The target is a protein-tyrosine-phosphatase from Burkholderia.

Target sequence: MTPTPLPCLLVVCEGNVCRSPLAAALLAAKLPRAQVGSAGLAPPPGRPADPLARDMARARGLDLAAHTARPVTTAMSAQADLIFVMDHAQRRVLEARHPFLRGRVFRLGEFTRVADGMPPGIDIFDPYRGTRDDFVRCAALIDLAVGSWLPRLAARWPQATASFHDSQP

Starting binder sequence: QMSLLEQIIRYFEKRGDHDAAKIIKKIAKKHDVNDNEVIQAFLIIEELKEKKGSSPEKIEKELEKYLERRRKRKQ

This is the structural model for those sequences.
Amino acid sequence: MTPTPLPCLLVVCEGNVCRSPLAAALLAAKLPRAQVGSAGLAPPPGRPADPLARDMARARGLDLAAHTARPVTTAMSAQADLIFVMDHAQRRVLEARHPFLRGRVFRLGEFTRVADGMPPGIDIFDPYRGTRDDFVRCAALIDLAVGSWLPRLAARWPQATASFHDSQP
Amino acid sequence: QMSLLEQIIRYFEKRGDHDAAKIIKKIAKKHDVNDNEVIQAFLIIEELKEKKGSSPEKIEKELEKYLERRRKRKQ
């Protein structure tokens, strides 16, 4: 018996070296049975994740050593059940390039509240060329954003959140 | 629609943090901040308040340093 198909998620930022690799790794860790990838709207192809992004991942028990930057393709977009972007502008660019994506592209921060009592919805700023503190703050927003999505993803794909203690690759 | 700056000012006012509300208003007016800078300013204020209740003067100084660094990077 083949189980129900598991989700394919794509996280997109501009360069695919600072934000989307970290967000994808965090999502994959929280959804161990999902396919989670990342790509860039204007990446430096083949470049590894930014050293500070790798530090942020390492602080979370994650490893970005194998990551290389790559462009978003039509094929990747078509295969994804949901696509996460960092801000409204990236959503508009992606939907303009591929109109069939309308309804599948969301800000990663769409349901994020930076504090209790504030309305949801934030952009996730680009820490590129910033300080370590800029990366720490950006990574903290990514934590909140992934956290805000997990209940929604779990409701739609309950098997994606299963514990990985004995899981197979 | 309420801007992100207005939302954060309202948040500080509602929790009675009038010093934080005044500081972020002042900094935002002086530097003409965008939404990303507003978010980082908010996070800086929260970090400094968590770290032993830093004085309003120290919080303002740290925000100025952040924004001056940002302005140099854009040039």

Every structure and outcome described here comes from computational prediction, and none has been measured in an experiment.

The first step makes two substitutions in the binder, Gln40Met + Arg70His, and predicted affinity decreases. Gln40, on helix 3, rests against the target's Phe125. Methionine keeps that contact and also reaches the target's Arg137, but the binder's nearby Asn36 loses its own contact with Phe125. On helix 4, Arg70 only grazes the target's Asp126, and histidine has no lasting partner. The cost may lie in poorer coverage of Phe125 or in the missing positive charge. The starting design remains the running best.

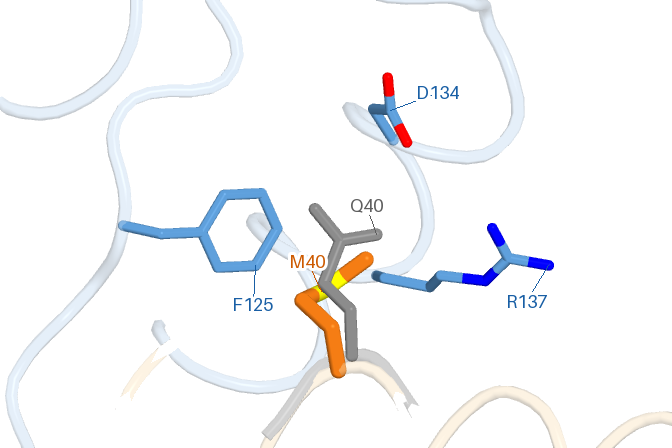
Gln40Met is shown with the old side chain in gray, the new one in orange, and the target's Phe125, Asp134 and Arg137 in blue. In every panel, a dashed line is a polar contact in that particular model; the text goes by what most predictions agree on, which may be fewer bonds.

Ser3Thr + Tyr66Gln comes next and gives a predicted gain. Binder position 3 lies in a loop and stays clear of the target with either side chain. On helix 4, Tyr66 merely brushes the target's Asp134, whereas the slimmer, more flexible glutamine forms a hydrogen bond with the target's Arg137. The binder's Arg70 also gains a salt bridge to Asp134. These polar contacts make position 66 the likelier source of the gain, although it is not tested alone. Both substitutions enter the running best.

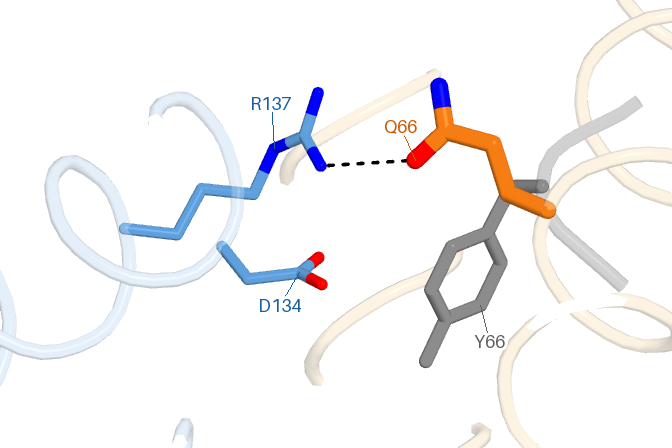
Tyr66Gln is shown with the target's Asp134 and Arg137.

With Leu4Met, on binder helix 1, predicted affinity increases. Leucine makes only glancing contact with the target's Met118. Methionine, which is longer and unbranched, lightly touches Gly121 and Ile122 of the same loop as well. Meanwhile the binder's Phe42 picks up a contact with the target's Ala115. A flexible nonpolar chain may follow this loop's surface more easily and let its neighbors settle closer. Met4 is carried forward.

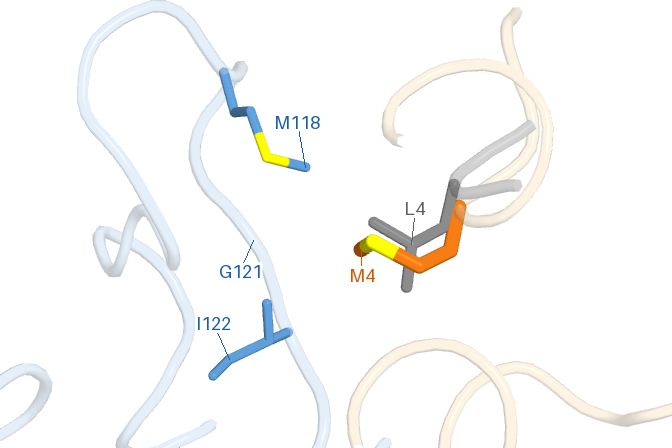
Leu4Met is shown with the target's Met118, Gly121 and Ile122.

Phe42Trp + Leu43Ile brings a large predicted loss. These adjacent helix 3 residues make central contacts in the running best: Phe42 lies against the target's Val114 and Ala115, and Leu43 against its Arg137 and Leu141. After the change, the binder cannot be placed on the target with confidence, so there are no new contacts to interpret. Tryptophan may be too bulky, or isoleucine, which branches closer to the backbone, may be the wrong shape. Neither is kept.

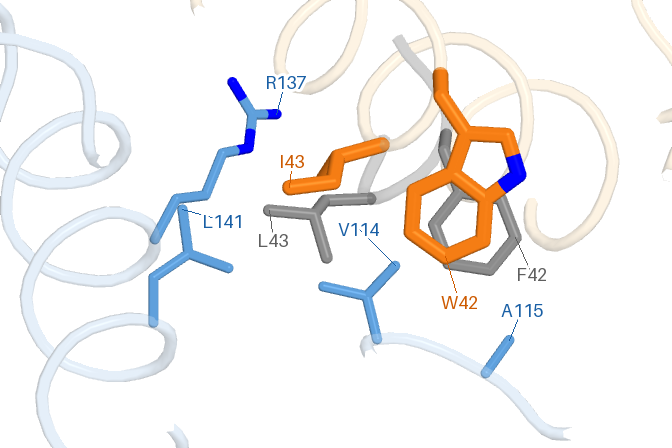
Phe42Trp + Leu43Ile is shown with the target's Val114, Ala115, Arg137 and Leu141.

For Tyr11Arg + Arg70Phe, predicted affinity falls sharply. The ring of Tyr11, on binder helix 1, covers the target's Ala115 and Met118. Arginine retains Ala115 and donates a hydrogen bond to the backbone of the target's Asp116, but gives up Met118, which the binder's Gln7 now contacts. At binder position 70, phenylalanine meets the target's Phe125 and removes a positive charge from beside its Arg137, yet cannot form a salt bridge. The binder's Arg73 also loses its hydrogen bond to the backbone of the target's Arg129. The new contacts apparently fail to replace the old ones, and the pair is dropped.

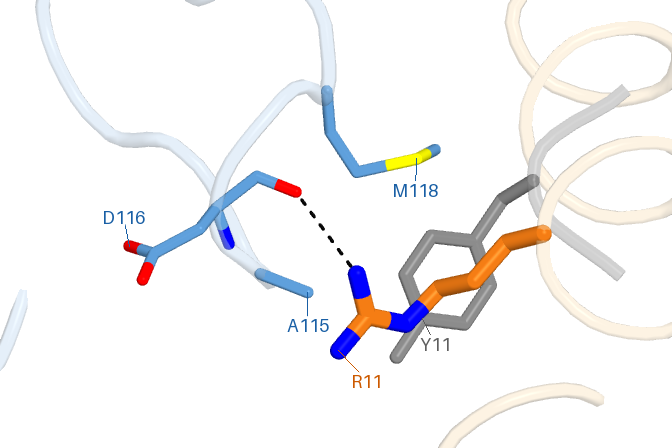
Tyr11Arg is shown with the target's Ala115, Asp116 and Met118.

The next step, Gln40Ala, results in a large predicted loss. With the binder's glutamine cut back to a methyl group, the modelled complex no longer has a reliable arrangement. Because this substitution is made alone, the effect belongs to position 40. Alanine is probably too short to cover the target's Phe125, a reminder that polar side chains also provide packing surface. Methionine did reach that ring in the first step, where the loss was smaller. Gln40 stays.

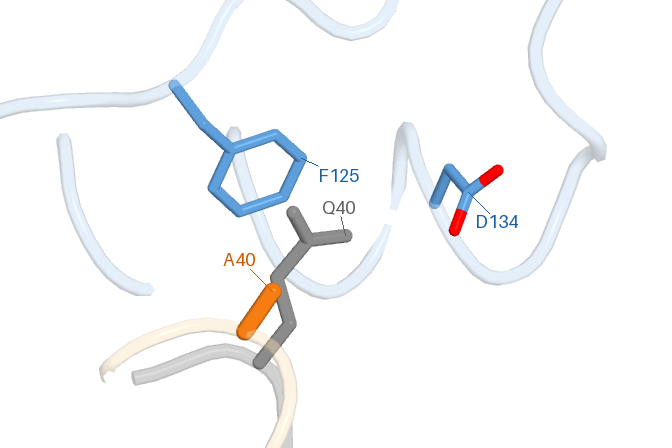
Gln40Ala is shown with the target's Phe125 and Asp134.

Ile8Val + Arg69Glu produces a predicted gain. On binder helix 1, Ile8 sits against the target's Met118, which the shorter valine only skims. On helix 4, Arg69 by now has just a faint contact with the target's Thr131, and glutamate has no persistent contact. The binder's Arg73 also stops packing against the target's Arg129. Since contacts only diminish, they do not explain the result. Glutamate might ease repulsion on this arginine-rich helix, or near the target's Arg137, but that is conjecture. Both substitutions join the running best.

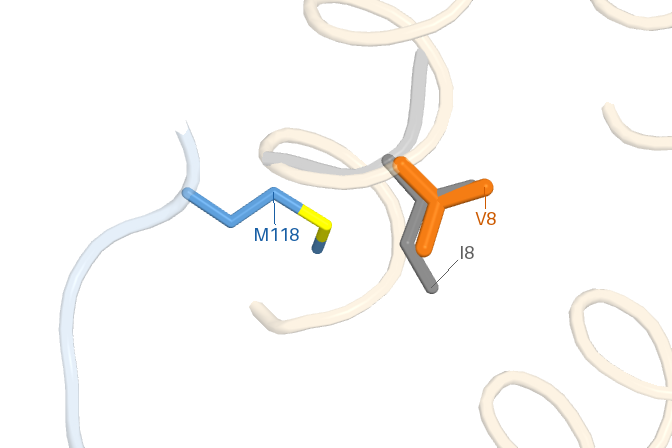
Ile8Val is shown with the target's Met118.

Predicted affinity decreases with Gln66Glu + Arg73Gln, both on binder helix 4. Gln66 hydrogen-bonds to the target's Arg137, while glutamate loses that bond and puts a negative charge near the target's Asp133 and Asp134. Arg73 forms a salt bridge with Asp134 and a hydrogen bond with the backbone of the target's Arg129, while glutamine only brushes Arg129 and Gly130. Each change makes the binder more negative near an acidic patch, so either could be responsible. The running best is unchanged.

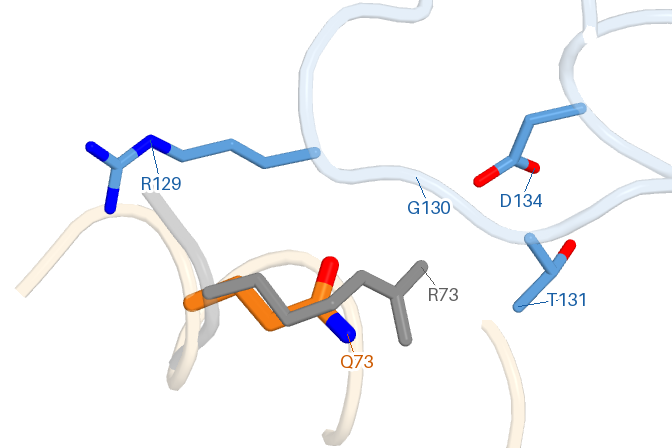
Arg73Gln is shown with the target's Arg129, Gly130, Thr131 and Asp134.

Asp32Gly + Ile39Leu leads to a predicted loss. Binder position 32 is in a loop and does not engage the target before or after. On helix 3, Ile39 nestles against the target's Ile122 and Leu141. Leucine keeps both and adds Val114, and the binder's Phe42 gains the target's Met118. These added contacts do not account for a loss. Glycine may loosen the binder's loop, or leucine may fit less snugly despite its wider reach. The pair is set aside.

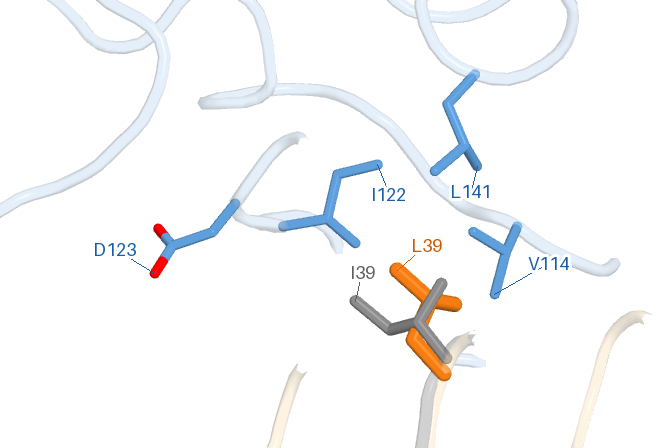
Ile39Leu is shown with the target's Val114, Ile122, Asp123 and Leu141.

Arg10Lys + Lys72Ala leaves predicted affinity essentially unchanged. Binder positions 10, on helix 1, and 72, on helix 4, have no consistent contact with the target in either form. That plausibly explains why exchanging one positive side chain and removing another matters so little. The running best keeps Arg10 and Lys72.

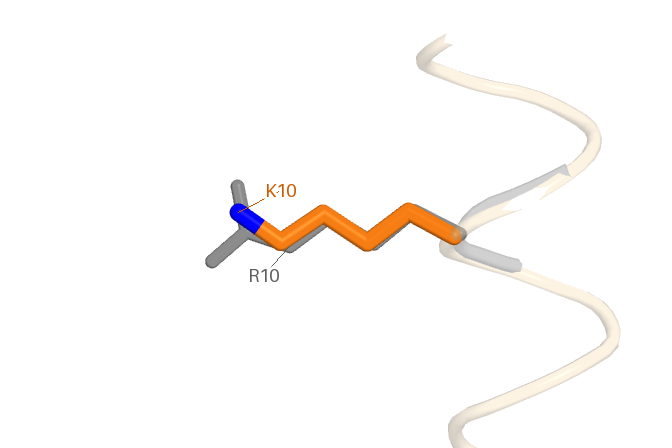
Arg10Lys is shown, with no target residue near enough to be drawn.

A predicted loss follows Lys22Arg + Asn36Ser. Binder position 22, on helix 2, keeps its charge and stays off the target. On helix 3, both Asn36 and its serine replacement touch the target's Phe125. Serine offers the ring less surface, which could explain the decrease, but the contact persists and an indirect effect of Arg22 cannot be excluded. Neither substitution is adopted.

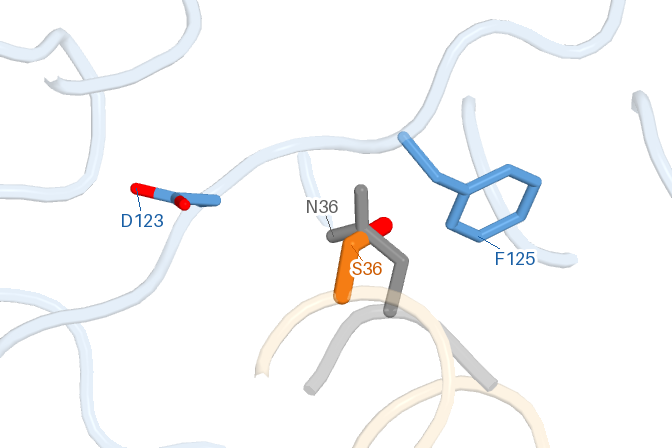
Asn36Ser is shown with the target's Asp123 and Phe125.

Under Leu43Ala, predicted affinity drops steeply. The binder's leucine spans the target's Leu141 and Arg137, whose long side chain offers a nonpolar stem to lean on. With alanine, the prediction finds no dependable placement for the binder. This lone substitution shows how much the modelled interface relies on Leu43, probably because it fills space that a methyl group leaves empty. Leucine is retained.

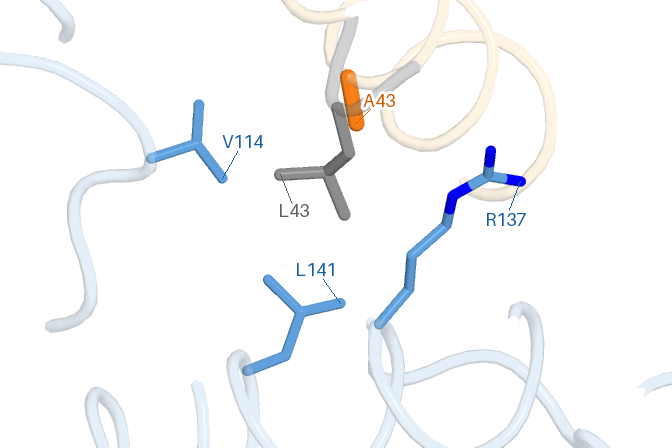
Leu43Ala is shown with the target's Val114, Arg137 and Leu141.

Leu43Phe + Ile44Arg, on binder helix 3, gives a large predicted loss. Phenylalanine keeps the target's Leu141 but trades its Arg137 for Val114. Arginine at position 44 still lies along Arg137, as isoleucine does, but now brings two positive charges together. Repulsion and altered packing are both plausible causes. Every replacement of Leu43 so far accompanies a large predicted loss, which suggests that shape matters as well as size, though only alanine is tested alone. The pair is discarded.

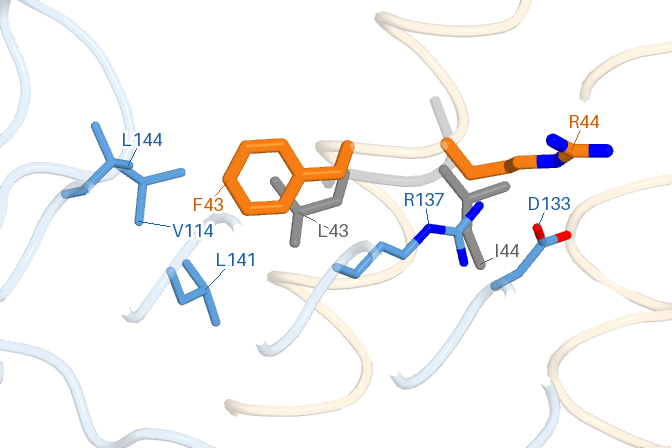
Leu43Phe + Ile44Arg is shown with the target's Val114, Asp133, Arg137, Leu141 and Leu144.

His31Tyr makes no appreciable difference to predicted affinity. At this position on binder helix 2, neither ring stays in contact with the target, so the larger aromatic surface presumably has nothing to act on. His31 remains in the running best.

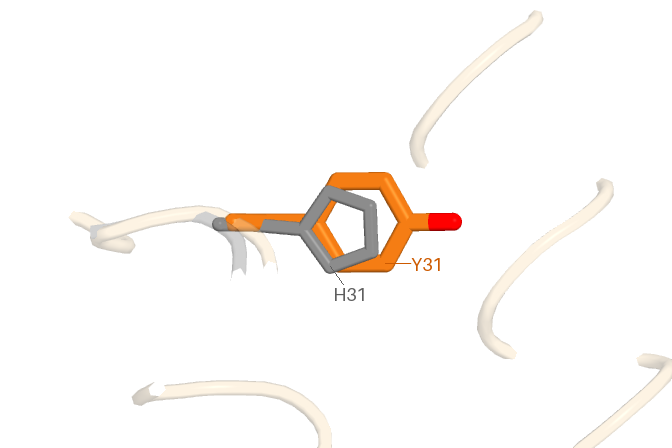
His31Tyr is shown, with no target residue within drawing range.

With Gln7Met + Tyr11Phe, on binder helix 1, predicted affinity decreases. Methionine rests on the target's Pro119 just as glutamine does, and phenylalanine preserves tyrosine's contacts with the target's Ala115 and Met118. The binder's Ile39 even gains the target's Val114, so the contacts leave the loss unexplained. The glutamine amide or tyrosine hydroxyl may suit a partly solvent-exposed edge better than a wholly nonpolar group. Neither substitution is carried forward.

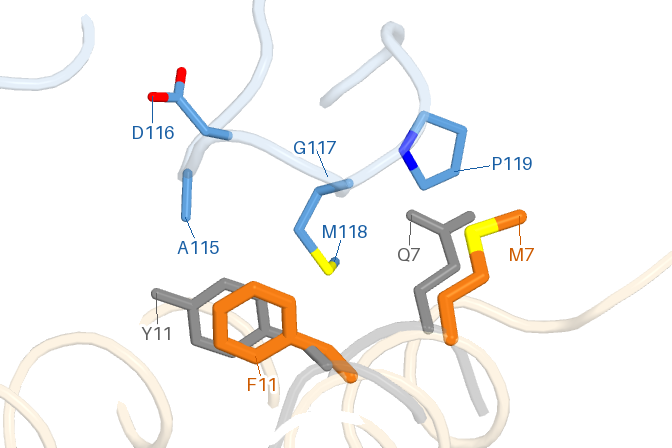
Gln7Met + Tyr11Phe is shown with the target's Ala115, Asp116, Gly117, Met118 and Pro119.

The best design overall carries Ser3Thr + Leu4Met + Ile8Val + Tyr66Gln + Arg69Glu. It shows a large predicted gain over the start, and its interface is modelled with confidence.

Final binder sequence: QMTMLEQVIRYFEKRGDHDAAKIIKKIAKKHDVNDNEVIQAFLIIEELKEKKGSSPEKIEKELEKQLEERRKRKQ

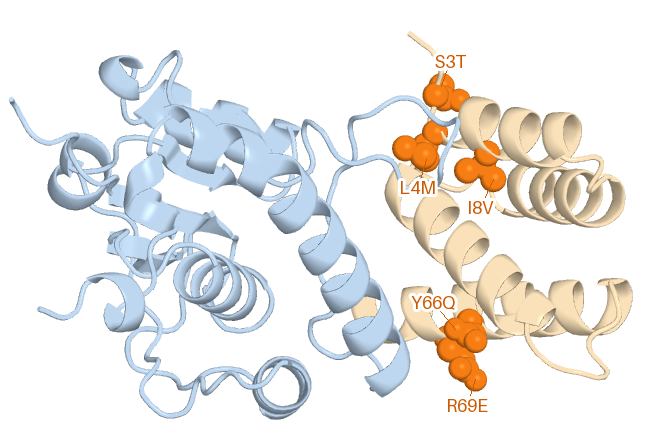
The final complex is shown with the target in pale blue, the binder in pale orange, and the side chains that differ from the start as orange spheres.

Against this target, the predictions favor a closely fitted helix 3. The binder's Leu43 lies on the target's Arg137 and Leu141, Phe42 on Val114 and Ala115, and Ile39 on Ile122 and Leu141. The binder's Asn36 and Gln40 cover the target's Phe125. Positions 40 and 43 have the clearest support, since alanine at either is enough to cause a large predicted loss.

Along the target's loop from Ala115 to Ile122, the predictions favor a flexible methionine at binder position 4, with Gln7 and Tyr11 kept and valine accommodated at position 8. Around the target's Arg137, they favor the binder's nonpolar Ile44, a salt bridge from Glu47 and a neutral hydrogen-bonding Gln66, although Glu47 is never varied. Positive side chains suit the neighboring patch: the binder's Arg70 and Arg73 pair with the target's Asp134, while Arg73 and the untested Lys74 hydrogen-bond to the target backbone at Asp126, Tyr128 and Arg129.

The predictions argue against shrinking binder residues 40 or 43. Less firmly, because the evidence comes from paired substitutions, they also argue against enlarging or reshaping 42 and 43, placing a positive charge at 44, making 66 acidic, and removing the arginines at 70 or 73. Extra contacts or a more hydrophobic surface do not by themselves assure a predicted gain.